# Redesigning a minibinder for a nucleotidyltransferase domain

The target was a polymerase beta nucleotidyltransferase domain-containing protein from Bacillota.

Target sequence: MLSDKSLEKIKRVFSDFDDVKAVYLFGSYADNKENRFSDIDLGILLKDKYDKKIKLDILSEMAEIGFCKVDLVILNEAPILMKYEIVKHNKLIYKKDNFDSNSYFSSVIRRYLDFNPFLEVQNKYFKERLLNGK

Starting binder: MSFFSSVFKSERSFNDFLQYLIKTARKEAPSLSDDEAKRLAKEAISRHKSASPSEIASVARAFIEELRKYL

Structure prediction before any mutation:
Amino acid sequence: MLSDKSLEKIKRVFSDFDDVKAVYLFGSYADNKENRFSDIDLGILLKDKYDKKIKLDILSEMAEIGFCKVDLVILNEAPILMKYEIVKHNKLIYKKDNFDSNSYFSSVIRRYLDFNPFLEVQNKYFKERLLNGK
Amino acid sequence: MSFFSSVFKSERSFNDFLQYLIKTARKEAPSLSDDEAKRLAKEAISRHKSASPSEIASVARAFIEELRKYL
């Protein structure tokens, strides 16, 4: 579990990156299942146009404050299943003031449900049983 | 003797850090082979004289700077 002091340091790092709209904590640290060998897993949502060096810049600043084992995923380009895994627990640790996190979360959940054919088949089968009285 | 004993308190801690650096190279600079990433990581580690937290952070920063060449 990340301490409040650690979270504040991490927030300050991201506040210096204008291209970063939001940061989600995921993985073992989000689930409180981390050990001393665990990476800190962060999903970052960026502006549409961003410096391709931004991941290395962020990793460098995280190392400077003492976090040398960080895994960054750019949400913008992640597959919908990965987006869902990153945001499903809603562990938002940083956002810009004008970022509508509820709208983003809702859009990811909606797209995930639309993508999942097993759930669609299950819903169709259930609905058919209900309509037929069985 | 062993480089590991001059920088890290245990072989496990050294191996864990080395594996983190190699994994970072796979993610951030996929054009590097694993052998080249390992070599660069070991070079970054060897340039530092102690296992203090600031020296370990300096190793990580130096390695990240090398990865920029392969973006």

All structures and binding effects described here were predicted by a model, and none is an experimental result.

## Variant 1

Changing the binder's Y to L at position 20 and A to R at position 57 made it less likely to bind, by the model. Neither version had a reliable placement on the target, so contacts could not explain the difference. The starting design remained the current lead.

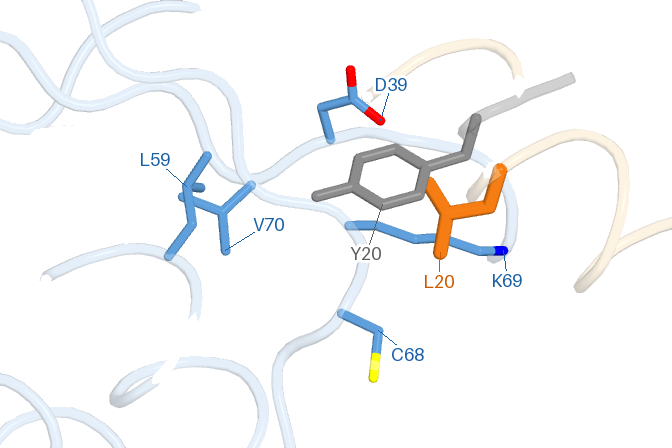
Y20L near target D39, K69 and V70, with the old side chain gray, the new one orange and target residues blue. In every panel, a dashed line is a polar contact in that particular model; the discussion ignores those that don't recur across predictions.

## Variant 2

With D to N at position 16, L to R at 18 and L to V at 71, predicted binding became far more likely. The binder now settled into a defined position. N16, in its first helix, lay against target F37 and hydrogen-bonded to that residue's backbone and to target K69. V71, at the binder's tip, met target K53 and L56, while R18 made no lasting contact. The changes could not be credited separately, and together they became the current lead.

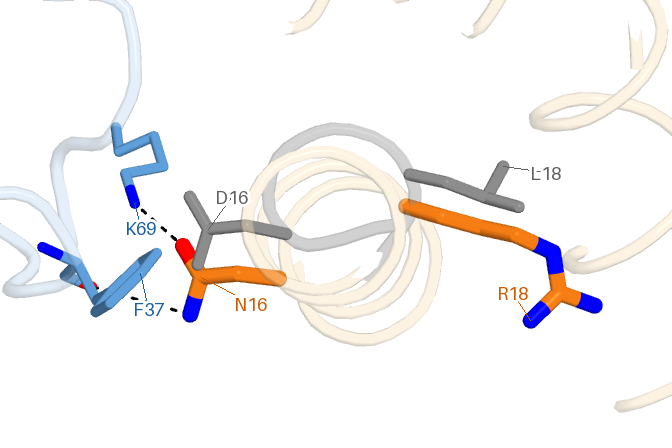
D16N and L18R, with target F37 and K69.

## Variant 3

K to R at position 23 and A to M at 60 made binding more likely in the model. R23 preserved the salt bridge to target D39. In the third helix, A60 had only grazed target A63 and C68, whereas the longer M60 rested against A63. Better nonpolar contact may have helped, although binder R61 lost its packing against target E64. This variant became the current lead.

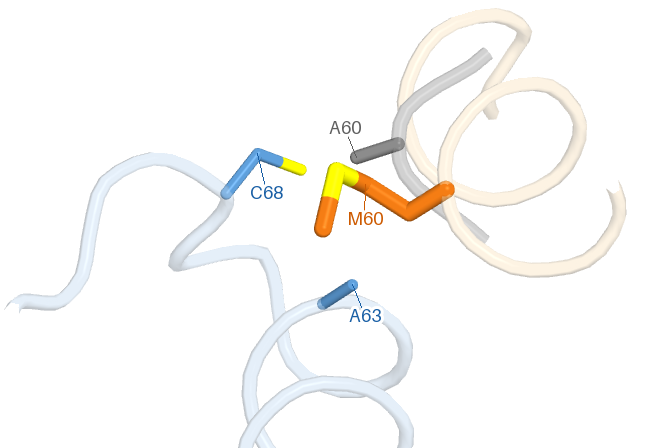
A60M, with target A63 and C68.

## Variant 4

The model judged Y to E at position 20 with K to N at 27 far less likely to bind. Y20 had nestled among target D39, C68, K69 and V70, hydrogen-bonding to the V70 backbone. K27 had formed a salt bridge with target D71 and a hydrogen bond to the L72 backbone. With both first-helix residues replaced, the binder could no longer be placed reliably.

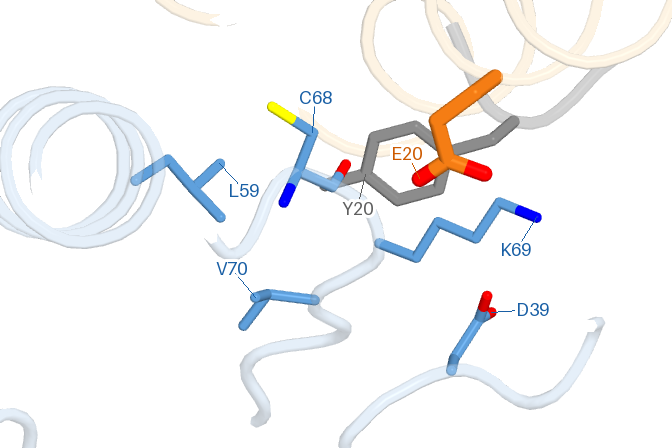
Y20E, with target D39, C68, K69 and V70.

## Variant 5

E to S at position 28 and R to Q at 61 sharply lowered the predicted chance of binding. E28 had lain against target K55 and L56, pairing with the charge of K55, while R61 had paired with target E64. Neutral replacements could form neither salt bridge, and the binder's position became uncertain.

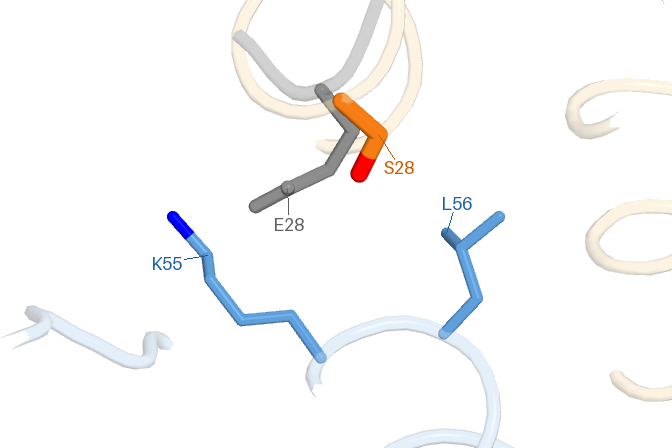
E28S overlaid on the earlier design's pose, with target K55 and L56.

## Variant 6

A variant carrying N to W at position 16 and E to V at 28 was much less likely to bind, by the model. No dependable complex emerged. Bulky tryptophan may have fitted poorly where N16 met target F37 and K69, and valine could not reproduce the salt bridge to target K55.

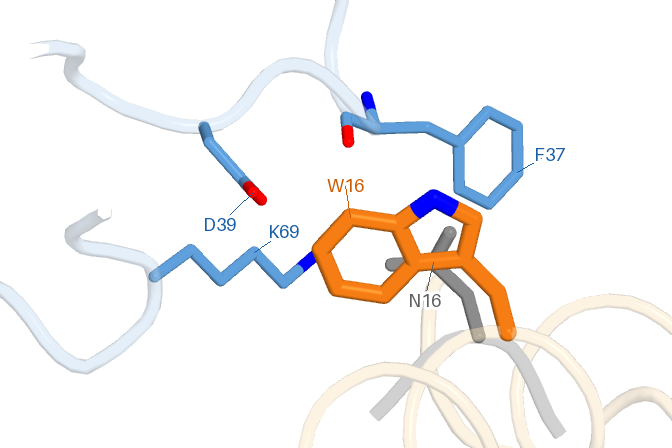
N16W, with target F37, D39 and K69.

## Variant 7

Y to E at position 20, combined with V to T at 71, made modelled binding far less likely and left the binder's placement unresolved. Glutamate replaced the aromatic ring with a negative charge near acidic target D39, a plausible source of repulsion. Threonine also added polarity where V71 had touched target L56.

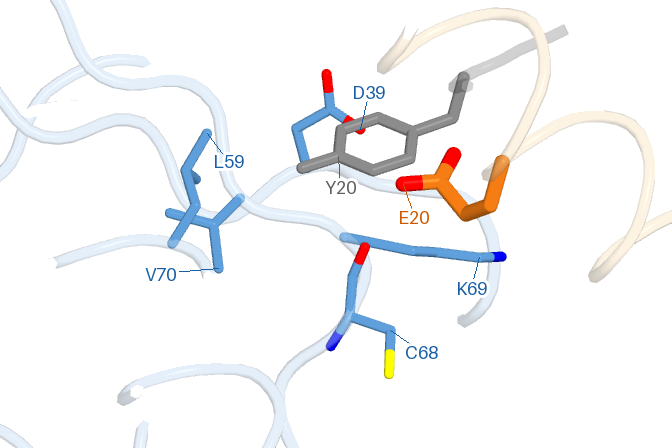
Y20E, with target D39, L59, K69 and V70.

## Variant 8

After R to H at position 61 and R to T at 68, the predicted likelihood of binding fell steeply. These third-helix arginines had formed salt bridges with target E64 and D57, respectively, and R68 had also covered target L56. The shorter, largely uncharged replacements probably could do neither job, and no reliable arrangement was found.

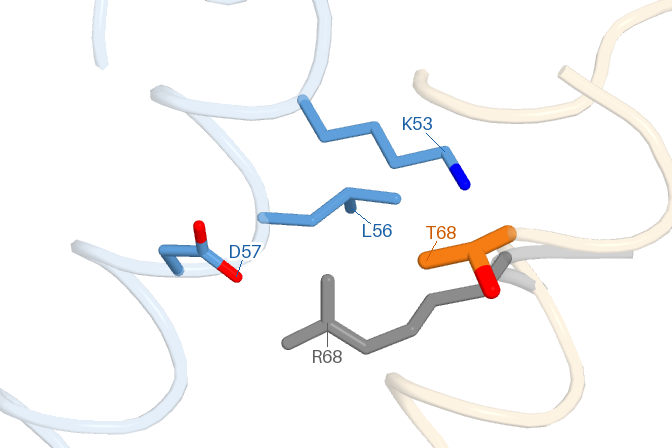
R68T, with target K53, L56 and D57.

## Variant 9

M to F at position 60 and R to N at 61 left the binder far less likely to bind, according to the model, and without a trustworthy placement. A rigid ring may have suited target A63 less well than flexible methionine, while asparagine gave up the salt bridge to target E64.

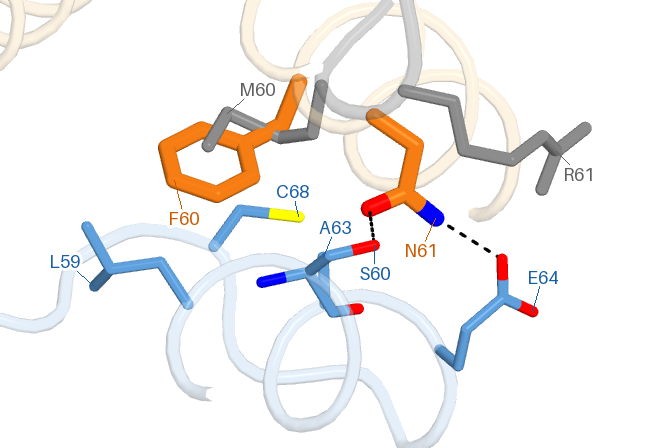
M60F and R61N, with target S60, A63, E64 and C68.

## Variant 10

By the model, H to Q at position 48 with R to L at 61 was more likely to bind. Loop position 48 had no persistent target contact before or after. L61 exchanged the E64 salt bridge for close contact with target S60, A63 and E64. Leucine's fit against this helix was the likelier explanation, though it was not tested alone. This variant became the current lead.

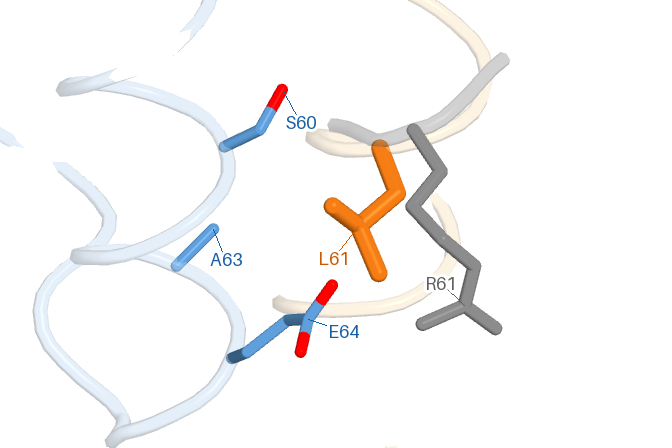
R61L, with target S60, A63 and E64.

## Variant 11

K to Q at position 27 and I to V at 64 reduced the predicted likelihood of binding. Q27 only brushed target D71, losing the salt bridge and the hydrogen bond to target L72. I64 had spanned target L56, L59 and S60, but the smaller valine reached only L56. Binder M60 picked up contact with L59, apparently too little to compensate.

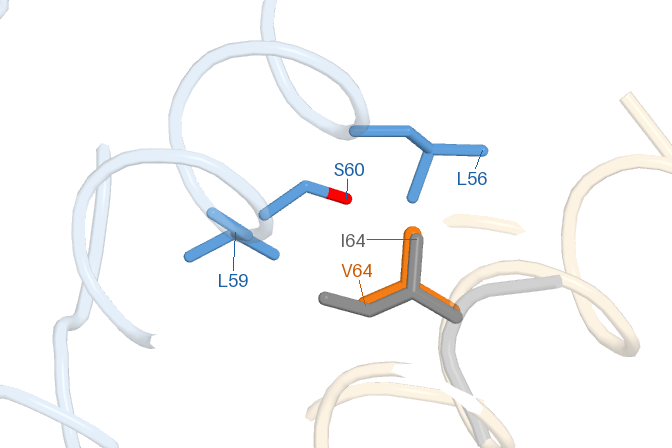
I64V, with target L56, L59 and S60.

## Variant 12

With F to P at position 3 and A to K at 57, the binder was about as likely to bind in the model. Position 3 stayed clear of the interface. A57 had skimmed target A63 and C68, whereas K57 lay against A63 and E64 and hydrogen-bonded to the E64 backbone. These added contacts brought no net benefit, and the current lead was retained.

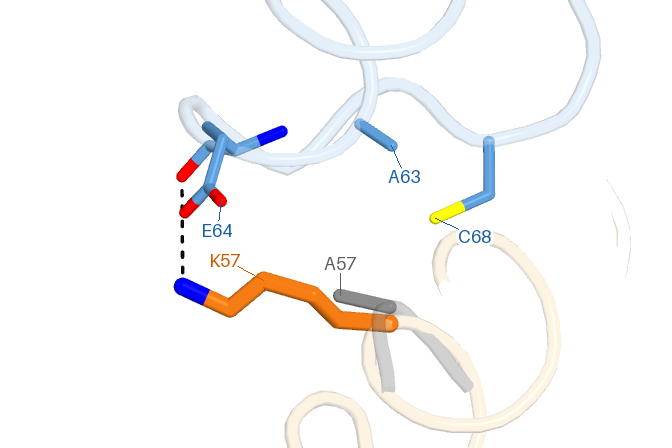
A57K, with target A63, E64 and C68.

## Variant 13

S to H at position 2 and E to S at 55 left the predicted chance of binding essentially unchanged. Neither position steadily engaged the target in either design. Binder N16 lost its hydrogen bond to the target F37 backbone at no evident cost. The changes were not kept.

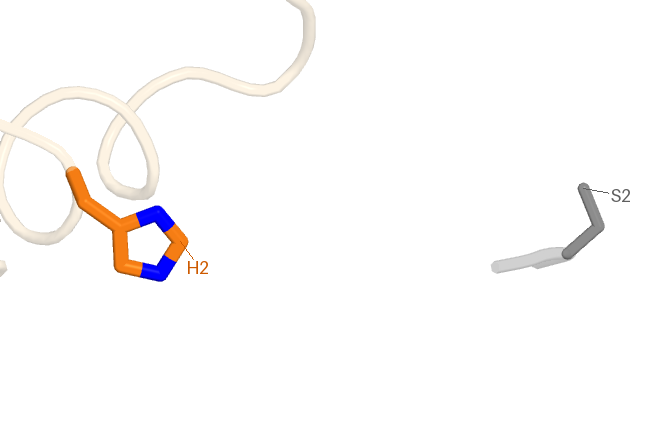
S2H, with the old binder overlaid on the new pose and no target residue close enough to draw.

## Variant 14

K to R at position 27 and L to F at 61 made binding much less likely, by the model. R27 kept the salt bridge to target D71 and remained near the like charge of K55, but lost the L72 backbone hydrogen bond. F61 touched target E64 without leucine's contacts to S60 and A63. Preserving charge and hydrophobicity was apparently insufficient when the shapes changed.

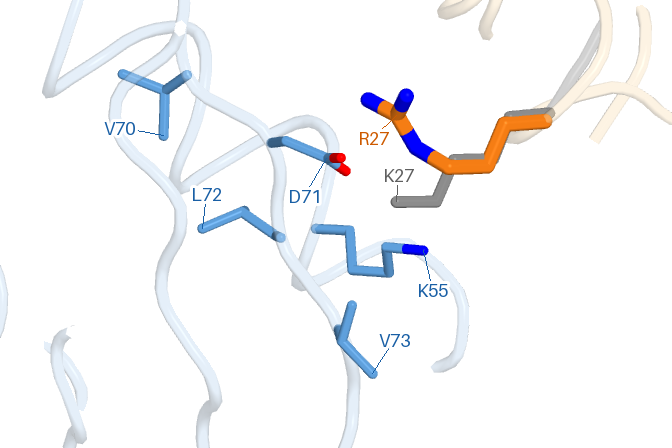
K27R, with target K55, D71 and L72.

## Variant 15

Modelled binding became far less likely with N to K at position 16 and K to T at 27. K16 still lay against target F37 but lost the hydrogen bonds to F37 and K69. Short, neutral T27 merely grazed target K55, forfeiting the links to D71 and L72.

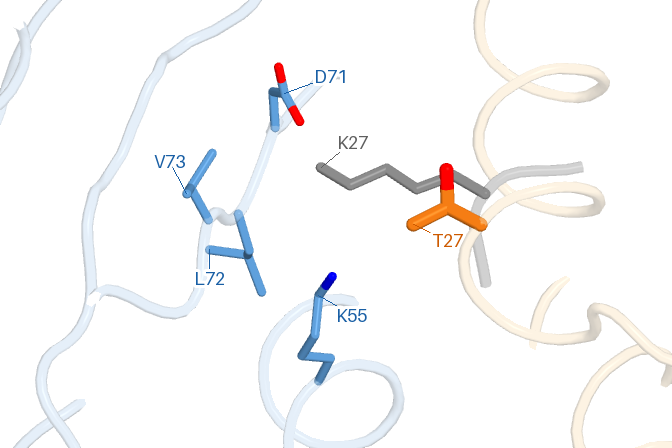
K27T, with target K55, D71, L72 and V73.

## Variant 16

Y to H at position 20 and A to Y at 57 produced a large drop in the predicted chance of binding. H20 hydrogen-bonded to target D39 and the C68 backbone and still touched K69, but no longer reached V70. Binder F17 also lost contact with K69, and Y57, like alanine, scarcely met target A63 and C68. The new hydrogen bonds seemingly could not replace tyrosine's broader fit.

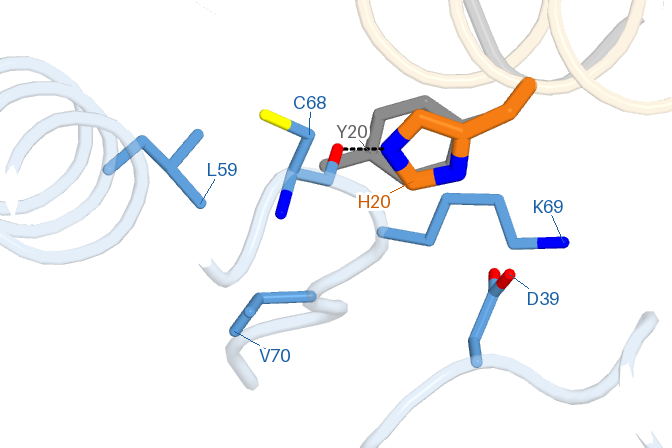
Y20H, with target D39, C68, K69 and V70.

## Variant 17

R to I at position 23 with L to F at 67 was far less likely to bind, in the model's assessment. Isoleucine could not maintain the salt bridge to target D39, and phenylalanine may have crowded target L56, where L67 had rested. The binder's position was no longer well defined.

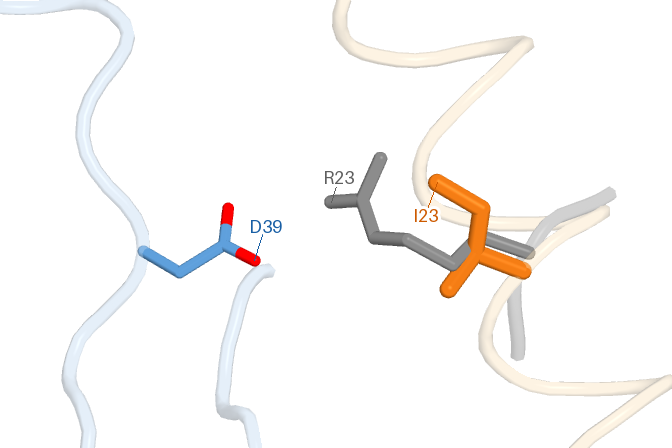
R23I overlaid on the earlier design's pose, with target D39.

## What the target wants

Variant 10 was the best design, with a confidently predicted interface and a far higher modelled likelihood of binding than the start. It carried D16N, L18R, K23R, H48Q, A60M, R61L and L71V.

Final binder: MSFFSSVFKSERSFNNFRQYLIRTARKEAPSLSDDEAKRLAKEAISRQKSASPSEIASVMLAFIEELRKYV

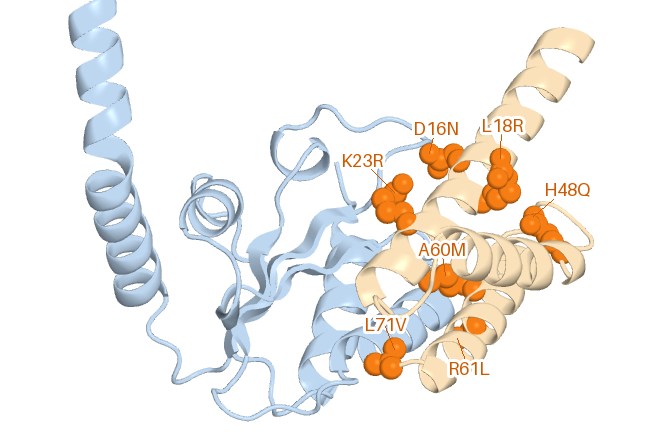
The final complex, with the target pale blue, the binder pale orange and side chains that differ from the start as orange spheres.

Because changes were tested in groups, individual preferences remained inferences. Along the binder's first helix, the predictions favored precisely placed polar groups and an aromatic anchor: N16 beside target F37 and K69, Y20 across target D39 and C68 to V70, a positive residue at 23 for target D39, K27 for target D71 and the L72 backbone, and E28 for target K55.

Along the third helix and the binder's tip, they favored aliphatic side chains. M60, L61, I64, L67 and V71 covered the target helix from L56 to E64, with R68 pairing with target D57.

The predictions disfavored variants that replaced Y20 or K27, placed W or K at 16, removed the charges at 23, 28 or 68, shortened I64, or put phenylalanine at 60, 61 or 67. Changes away from the interface, at 2, 3 and 55, offered no apparent gain.